The target was a copper chaperone from the Terrabacteria group, or possibly one domain of that protein. The site addressed here was a surface of short loops, with the strands and helices that flank them, and the binder was an antibody Fv. Every structure was modeled, and every effect on binding is a prediction drawn from those models rather than a measurement.

Target sequence: MIQTTIHIDGMMCGMCEAHINDAIRKAFSVKKVSASHGKGTAVVLSEEPLDESQLKHIIDETGYTFVSAQVGEPRKRFLGLF

Starting Fv: VH: QVQLVQSGAEVKKPGSSVKVSCKASGGTFRNRTISWVRQAPGQGLEWMGWIIRKAGMTNYAQKFQGRVIITADESSNTAYMELNSLKSEDTAVYYCAKPRYYRYDGYLTSNGTGFGIWGQGTMVTVSS VL: DIVLTQTPLSLPVSLGDQASISCRSSQSLVDSHGDTRLHWYLQKPGQSPKLLIYKVSNRDSGVPDRFSGSGSGTDFTLKISRVEAEDLGVYFCSQVSDDGIVTFGAGTKLELK

The predicted pose of the binder on its target:
């Protein structure tokens, strides 16, 4: 299980979050995705790494802007444990 | 640094329309949002709406729904605010505004940080 | 829409005084991600508004540390520890909802006695 944190510019509201979440779900096999317009991030939980150039393409096509992505171990808070 | 430069002052008659421009220059085009805020003489700030350019998404304050149209030209980094059916109470300074970049958790971001960059304002006077 | 109520509407001070401005929202400003998008602006006479504090307590670049923001939920405060002449003007609080709707408080005029 891998956590990918994606930094995205230009989200202004919950509809922007839904737009990003849907684009990621359509393009990749993911366990969980949660975009936050206030933080400017989308956090993705997946079994396999997400290809960064595909990720950039998908995000940029939405009209928001891909900034960067970091891959790491899932944070307890994001896994929804408990 | 990003600068927002607005079109010049306008005098309009009731029932007409005004279209104010706001050009972004001198910085990155990464955040594609622009917001419009107005201020009647001696009054407070009143948000009108915003646009996310390439995404084509707009959001308007309920008060202006049906009278305001916010558009953008991606190639020129320019946003426009058109207000229709002008009334004397629409006399105000109209500002465009956008977020500034800040370092947050090791990364530069402009999300959720308020309006750090403001245009100089455009006075629109509506009189008979 | 979320209503922001500022108190006082006028705050007469002497230079060197501590000043405190309140902003109360009609509902909690904490979103489902734990973010609170409550901001403070200063507008000096004849100028565009300028961002002072974003997300409750974060000072914008170049804002002196005599400005501090605090609060949570529905109650927020801007404090100035030692008022200087350049601090005079109208202070606005602002919020951005999950729907992307922006509202402002009516403003608090900080002015000399």
């Amino acid at each position: 299980m891998i956590q990918t944190t994606i930094h995205i510019d230009g989200m202004m509201c919950g509809m922007c979050e839904a737009h990003i979440n849907d684009a990621i779900r359509k393009a990749f096999s993911v366990k969980k995705v949660s975009a936050s317009h206030g933080k400017g991030t989308a956090v993705v939980l997946s079994e396999e790494p997400l290809d960064e150039s595909q990720l950039k393409h998908i995000i940029d096509e939405t009209g928001y802007t891909f900034v960067s992505a970091q891959v790491g171990e899932p944070r307890k808070r994001f896994l929804g444990l408990f | 640094q990003v600068q927002l430069v607005q079109s010049g002052a306008e005098v309009k008659k009731p029932g007409s329309s005004v279209k104010v421009s706001c050009k972004a220059s001198g910085g990155t085009f990464r955040n594609r949002t622009i917001s419009w805020v107005r201020q009647a003489p001696g009054q407070g700030l009143e948000w009108m709406g915003w646009i996310i350019r390439k995404a084509g998404m707009t959001n308007y304050a309920q008060k202006f729904q049906g009278r305001v149209i916010i558009t953008a030209d991606e190639s020129s980094n320019t946003a426009y605010m058109e207000l229709n059916s002008l009334k004397s109470e629409d006399t105000a300074v109209y500002y465009c505004a956008k977020p500034r970049y800040y370092r947050y958790d090791g990364y530069l971001t402009s999300n959720g940080t308020g309006f750090g960059i403001w245009g100089q304002g455009t006075m629109v006077t509506v009189s008979s | 829409d979320i209503v922001l109520t500022q108190t006082p509407l006028s705050l007469p001070v002497s230079l060197g005084d501590q000043a405190s401005i309140s902003c109360r929202s009609s509902q909690s400003l904490v979103d489902s991600h734990g973010d609170t998008r409550l901001h403070w602006y200063l507008q000096k006479p004849g100028q565009s508004p300028k961002l002072l504090i974003y997300k409750v307590s974060n000072r914008d670049s170049g804002v002196p540390d005599r400005f501090s923001g605090s609060g949570s939920g529905t109650d927020f405060t801007l404090k100035i520890s030692r008022v200087e002449a350049e601090d005079l003007g109208v202070y606005f609080c602002s919020q951005v909802s999950d729907d992307g709707i922006v509202t402002f408080g009516a403003g608090t005029k900080l002015e000399l006695k």

Numbering is sequential along each chain. Binder residues are marked VH or VL, and unmarked residues belong to the target. In the starting model, the VH loops lay over Asp9 to Cys13 and Gly63 to Thr65, while VL met Gly14 and Ala35 to Lys39. Each trial modified the current lead, initially this Fv, and was compared with it.

Where VH R30H/I52D was made, predicted affinity fell sharply. VH Arg30 had formed a salt bridge with Asp9, and VH Ile52 had packed against Met12 and Tyr64. The variant could not be placed reliably on the target. Histidine is shorter than arginine and mostly neutral, while aspartate brings charge to a nonpolar patch, so either may have been responsible.

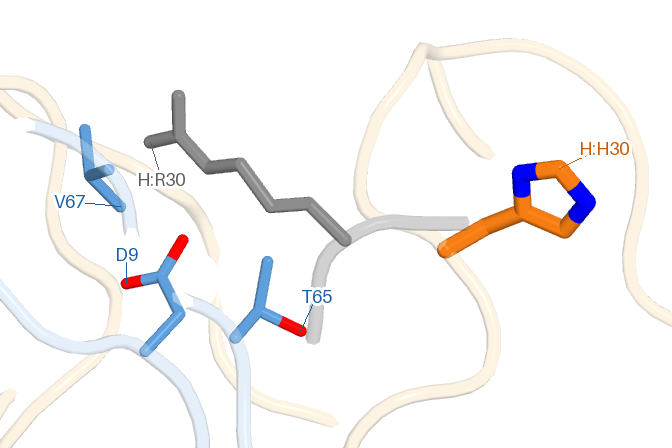
VH R30H near Asp9, Thr65 and Val67, overlaid on the earlier pose, with the old side chain gray, the new one orange and target residues blue. The close-ups each come from a single predicted structure, whose polar contacts are dashed; the text goes by what most predictions agree on, which may be fewer bonds.

VH Y101W/S110T with VL D98S seemed to diminish predicted affinity greatly. VH Ser110 had hydrogen-bonded to Asp9, which VH Tyr101 only grazed, and VL Asp98 had made a backbone hydrogen bond with Gly14. Added bulk may have crowded Asp9, but the model was too uncertain to show this.

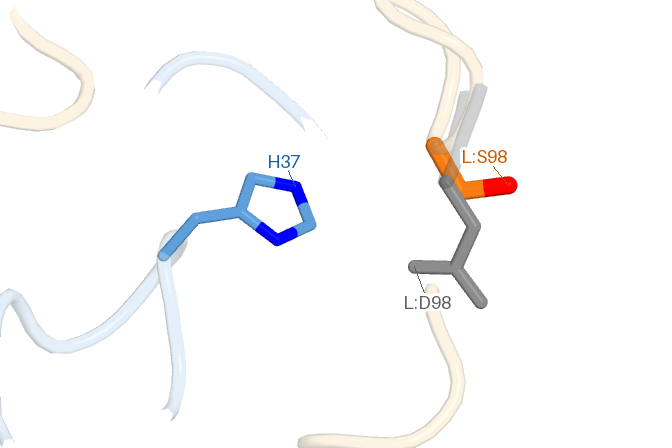
VL D98S, shown with His37.

VH R32H with VL D31G/S97R was likely a major setback, and gave no dependable model of the complex. VH Arg32 had hydrogen-bonded to Thr65, which a histidine might not reach. Both VL residues had merely brushed His37, although glycine could have loosened its loop and arginine needs far more room than serine.

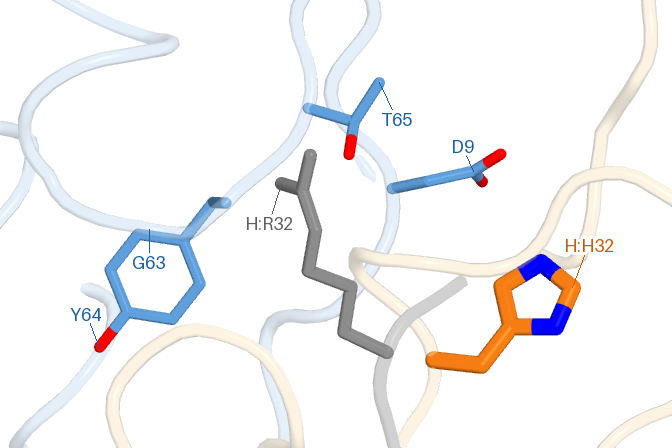
VH R32H near Asp9, Gly63, Tyr64 and Thr65, overlaid on the earlier pose.

With VH R32Y/W50V, computed affinity dropped steeply and the binding mode became uncertain. The bond to Thr65 was again at stake, as was the packing of VH Trp50 on Met12 and Cys13. A broad indole ring suits these polarizable sulfur-containing side chains, and valine would cover much less of them.

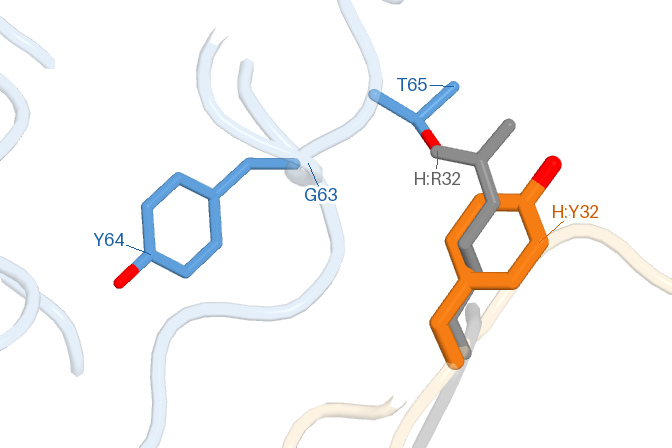
VH R32Y beside Gly63, Tyr64 and Thr65.

VH A55P with VL R37F seemed to enhance predicted affinity, and became the current lead. VL Phe37 gave up the arginine's hydrogen bond to His37 but packed on both His37 and Gly38, where an aromatic face could plausibly lie flat. VH Pro55 lost the alanine's contacts with Gly63 and Tyr64. Elsewhere, VH Pro99 gained packing on Met12, while VL Asp35 lost its bond to Ser36 and VL Asp31 approached the like-charged Glu17. These mixed changes did not clearly explain the gain.

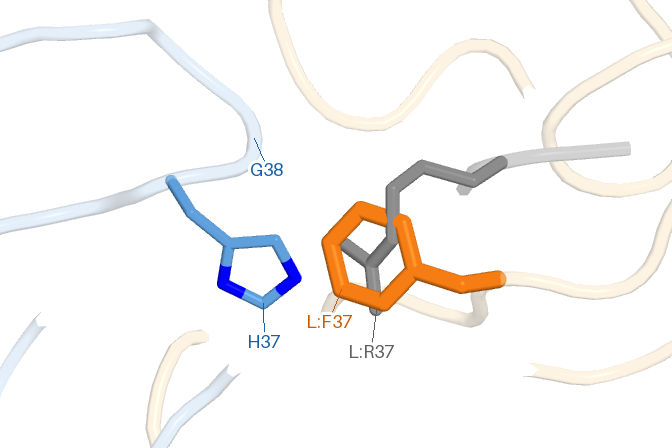
VL R37F beside His37 and Gly38.

VH T109N/N111T with VL S97H was likely a severe setback, leaving the Fv without a well-defined position. VH Asn111 had packed on Gly40, whereas VH Thr109 and VL Ser97 had only skimmed Asp9 and Cys13, respectively. A shorter, branched threonine may have fitted poorly in place of the asparagine, though its effect was not isolated.

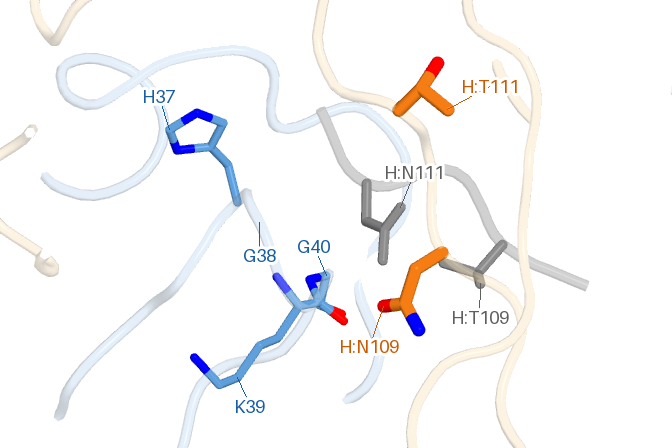
VH N111T/T109N near His37 to Gly40, overlaid on the earlier pose.

Where VH Y107S/S110I and VL D98F were made, modeled affinity declined markedly and no trustworthy pose emerged. VH Tyr107 had rested on His7 and Val67 and hydrogen-bonded to Gln70, a span too long for serine. VH Ile110 lacked a hydroxyl to offer Asp9, and VL Phe98 placed a large ring at the position that had bonded to the Gly14 backbone.

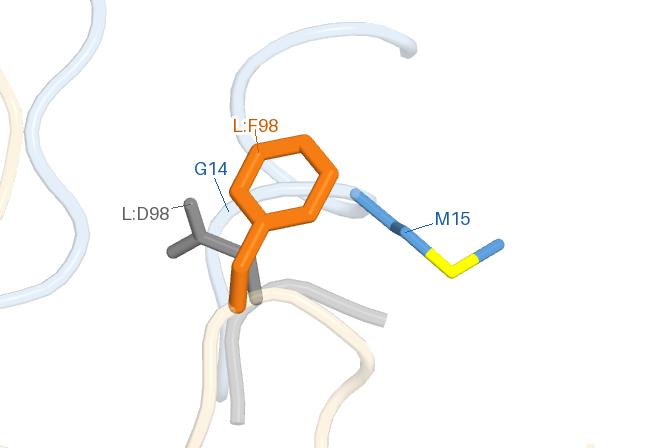
VL D98F beside Gly14 and Met15.

VH N31K/I52L/Y107W seemed to reduce predicted affinity substantially. VH Trp107 still packed on His7 and Val67 and added Ser68, but hydrogen-bonded to His7 instead of Gln70. VH Leu52 kept the contact with Tyr64, and VH Lys31 grazed Thr65 rather than Asp9 and Gly10. Such modest changes did not account for so large a loss.

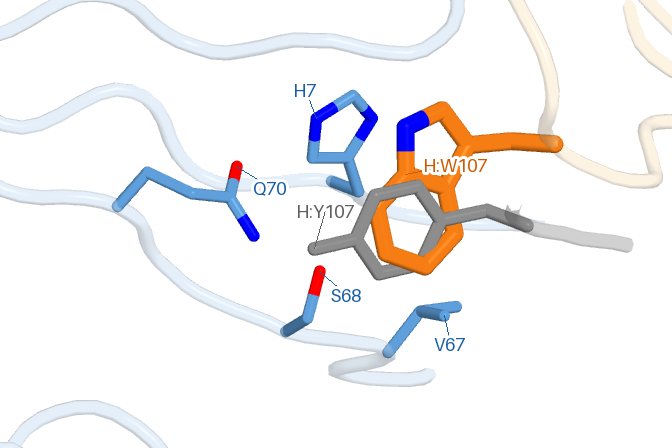
VH Y107W beside His7, Val67, Ser68 and Gln70.

VH R53L/P99I was likely a large step backward, with no credible bound arrangement. VH Arg53 had packed on Gly63 and VH Pro99 on Met12. Both replacements could in principle pack as well, so the lost charge or the lost proline constraint on CDR-H3 may have mattered more.

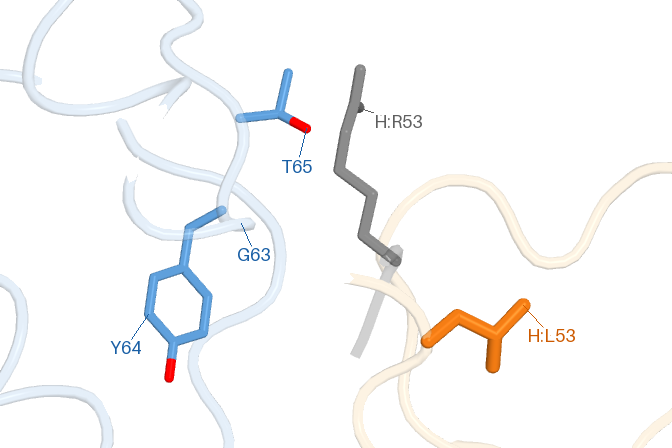
VH R53L beside Gly63, Tyr64 and Thr65.

When VL H33Y/F37R was introduced, expected affinity fell far below that of the current lead, and the placement was unreliable. VL His33 had hydrogen-bonded to Glu17 and the Ala35 backbone while packing on Ser36, a geometry that tyrosine could hardly copy. Arginine at VL 37 had been compatible with the starting pose, which cast more suspicion on the tyrosine.

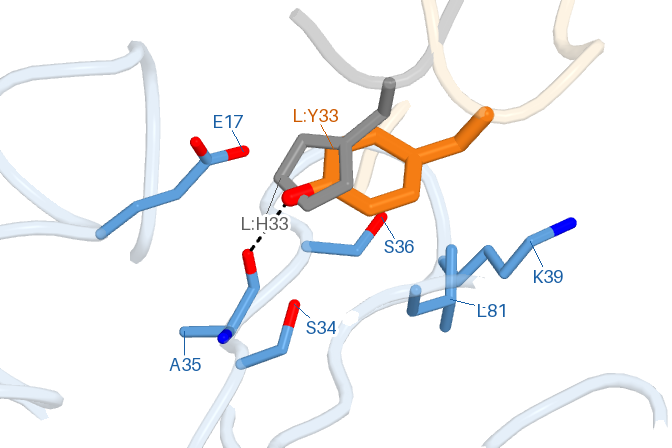
VL H33Y near Glu17, Ser34 to Ser36 and Lys39.

VH S110E with VL F37D/G100I seemed to weaken predicted binding severely, and the complex could not be modeled with confidence. VH Glu110 replaced a hydrogen-bond donor to Asp9 with a charge likely to repel it. VL Asp37 removed the ring from His37 and Gly38, and VL Ile100 added bulk where glycine had just reached Cys13.

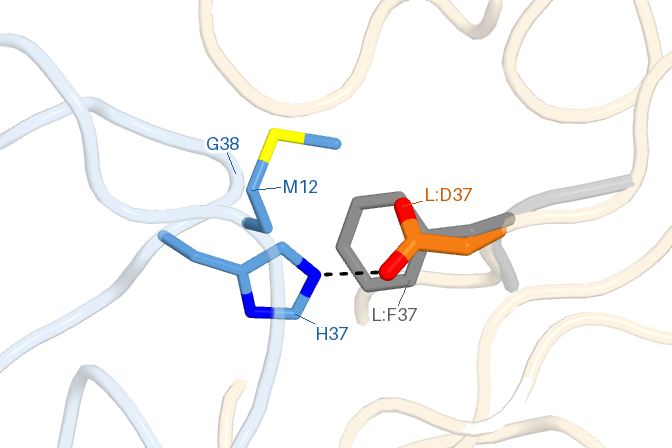
VL F37D beside Met12, His37 and Gly38.

VH K54E with VL D98E/D99T was likely a setback. VH Lys54 had packed on Gly63, but the glutamate only skirted Thr62 and Gly63, perhaps disfavored by nearby Asp60 and Glu61. VL Glu98 retained the backbone bond to Gly14 and added one to Met15, while VL Thr99 remained marginal. New packing on Gly63 by VH Arg32 and VH Ile52 evidently did not compensate.

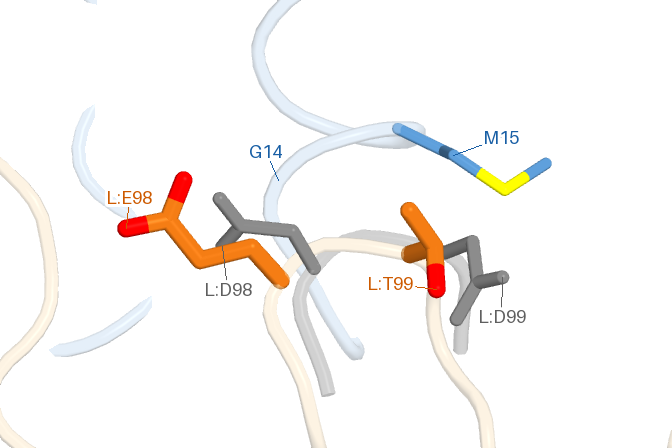
VL D98E/D99T beside Gly14 and Met15.

Where VH P55A/Y101P and VL D98S were made, predicted affinity climbed, and the variant became the current lead. The restored VH Ala55 packed on Tyr64, while VH Pro101 gave up the hydrogen bond that the tyrosine had made to Asp9 in the previous lead. VL Ser98 kept the Gly14 bond, which used only backbone atoms. VH Met57 also gained Cys16, and VL Asp35 gained Gly38. Proline may have steadied CDR-H3, but credit could not be assigned. VL D98S had also appeared in an earlier losing variant, so its partners or background evidently mattered.

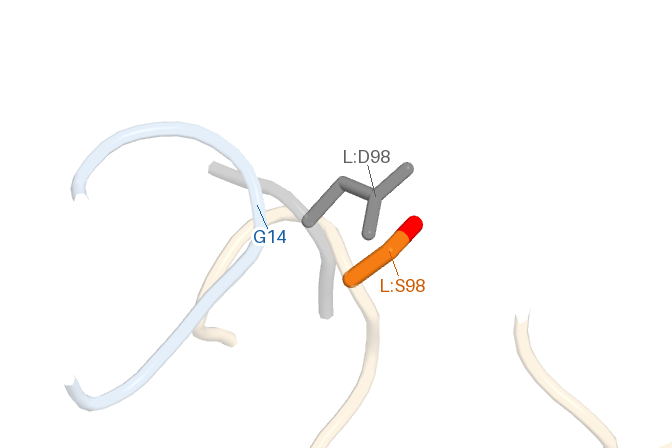
VL D98S beside Gly14.

VH R32L/K54T/Y107Q seemed to diminish predicted affinity. In the current lead, VH Arg32 hydrogen-bonded to Thr65 and the Gly63 backbone, and VH Lys54 to the Asp60 backbone. Neither shorter replacement held a stable contact, suggesting that this helix end favored long, positive donors. VH Gln107 kept His7 but lost Gln70, and VH Met57 left Met15 and Cys16. VH Asn31 took over bonds to Gly63 and Thr65, apparently without making up the loss.

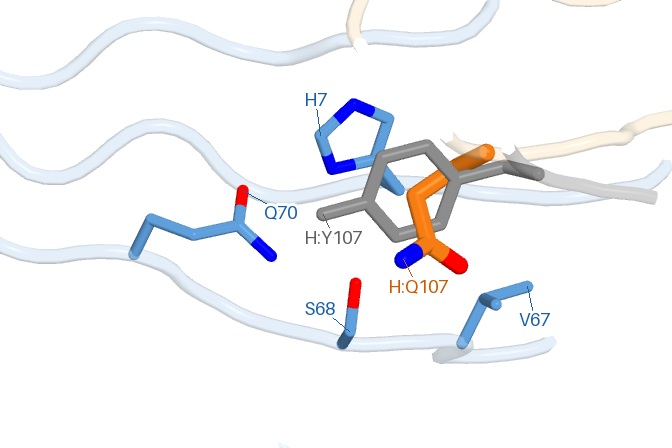
VH Y107Q beside His7, Val67, Ser68 and Gln70.

VH T58I with VL F37Q/K55Y was likely an improvement, and was carried forward. VL Gln37 packed on His37 and hydrogen-bonded to both that residue and the Met12 backbone, linking two target loops as phenylalanine could not. VL Tyr55 lost the lysine's bond to the Gly38 backbone and made only slight contact, and VH 58 had no stable contact before or after. VH Tyr107 gained Val67 and Ser68, while VL His33 lost its bonds to Glu17 and Lys39. The glutamine offered the most direct explanation, although it was not tested alone.

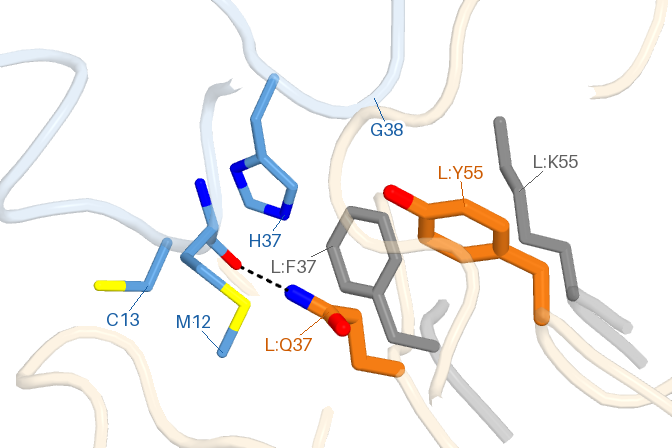
VL F37Q/K55Y beside Met12, Cys13, His37 and Gly38.

With VH N111K and VL V96I, computed affinity fell heavily. VH Asn111 had hydrogen-bonded to the backbone of Ile8, Gly10 and Met11 and packed among Asp9, Met11 and His37. The lysine merely grazed Gly38, and the salt bridge from VH Arg30 to Asp9 also disappeared. VL 96 stayed peripheral. A compact amide, able both to donate and to accept, probably fitted this site as neither lysine nor the earlier threonine could.

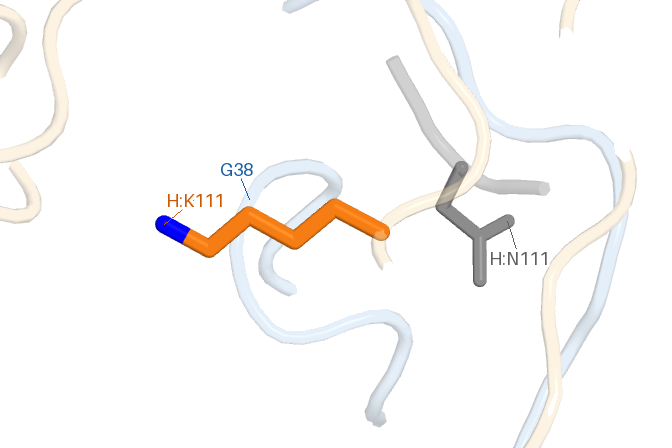
VH N111K near Gly38, with the earlier binder overlaid on the new pose.

VH K54M with VL Y55W/S97P seemed to lower predicted affinity considerably. VH Met54 lost the bond to Asp60 and the packing on Glu61 and Gly63, consistent with a role for the lysine's amino group. VL Trp55 packed more fully on His37 and Gly38, yet VL Asp35 lost Gly38 and VH Met57 lost Cys16. VL Pro97 still only brushed Cys13, though it may have strained CDR-L3.

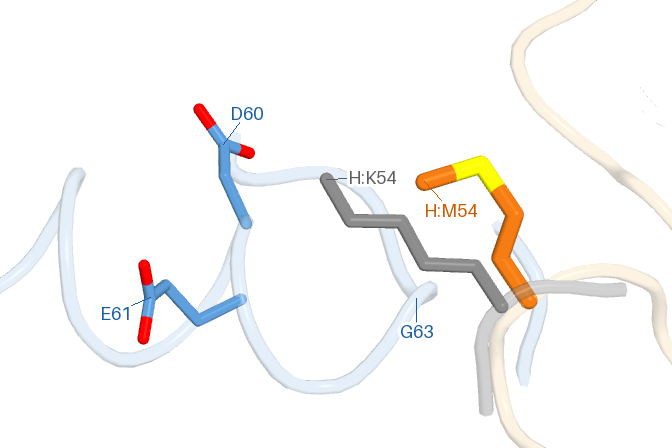
VH K54M beside Asp60, Glu61 and Gly63.

The best design overall was therefore the lead produced by VH T58I with VL F37Q/K55Y. Relative to the start, it carried VH T58I/Y101P and VL R37Q/K55Y/D98S. Its predicted binding was far stronger, and its interface was modeled with confidence.

Final Fv: VH: QVQLVQSGAEVKKPGSSVKVSCKASGGTFRNRTISWVRQAPGQGLEWMGWIIRKAGMINYAQKFQGRVIITADESSNTAYMELNSLKSEDTAVYYCAKPRPYRYDGYLTSNGTGFGIWGQGTMVTVSS VL: DIVLTQTPLSLPVSLGDQASISCRSSQSLVDSHGDTQLHWYLQKPGQSPKLLIYYVSNRDSGVPDRFSGSGSGTDFTLKISRVEAEDLGVYFCSQVSSDGIVTFGAGTKLELK

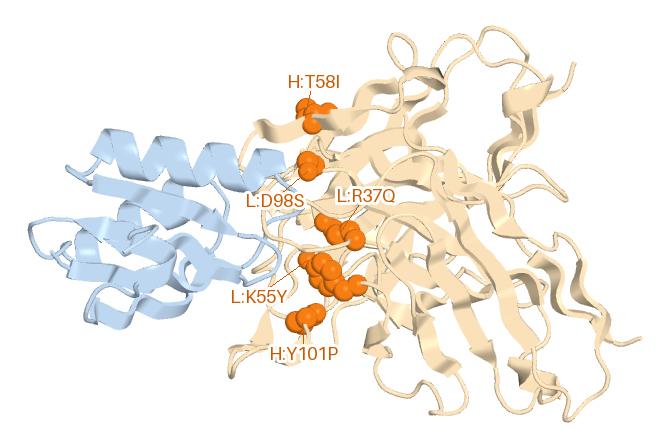
The final complex, with the target pale blue, the binder pale orange and side chains that differ from the start as orange spheres.

Taken together, the predictions favored a polar core around Ile8 to Met11, with a compact amide at VH 111 bonding to the backbone, and a small hydroxyl at VH 110 and an arginine at VH 30 engaging Asp9. Met12 was best served by nonpolar cover from VH Trp50, VH Ile52 and VH Phe115, with VH Met57 against Met15 and Cys16. The stretch from Asp60 to Thr65 favored long, positive donors at VH 32 and VH 54, and the strand surface at His7 and Val67 to Gln70 favored tyrosine at VH 107. The best model also had histidine at VL 33 against Ala35 and Ser36, glutamine at VL 37 between Met12 and His37, and serine at VL 98, whose backbone met Gly14 and Met15.

The predictions argued against acidic residues facing Asp9 or Asp60 and Glu61, extra bulk at VH 110, and replacements that stripped hydrogen-bonding groups from VH 32, 54 or 111. Because substitutions were always made in groups, each of these preferences remained an inference rather than an isolated effect.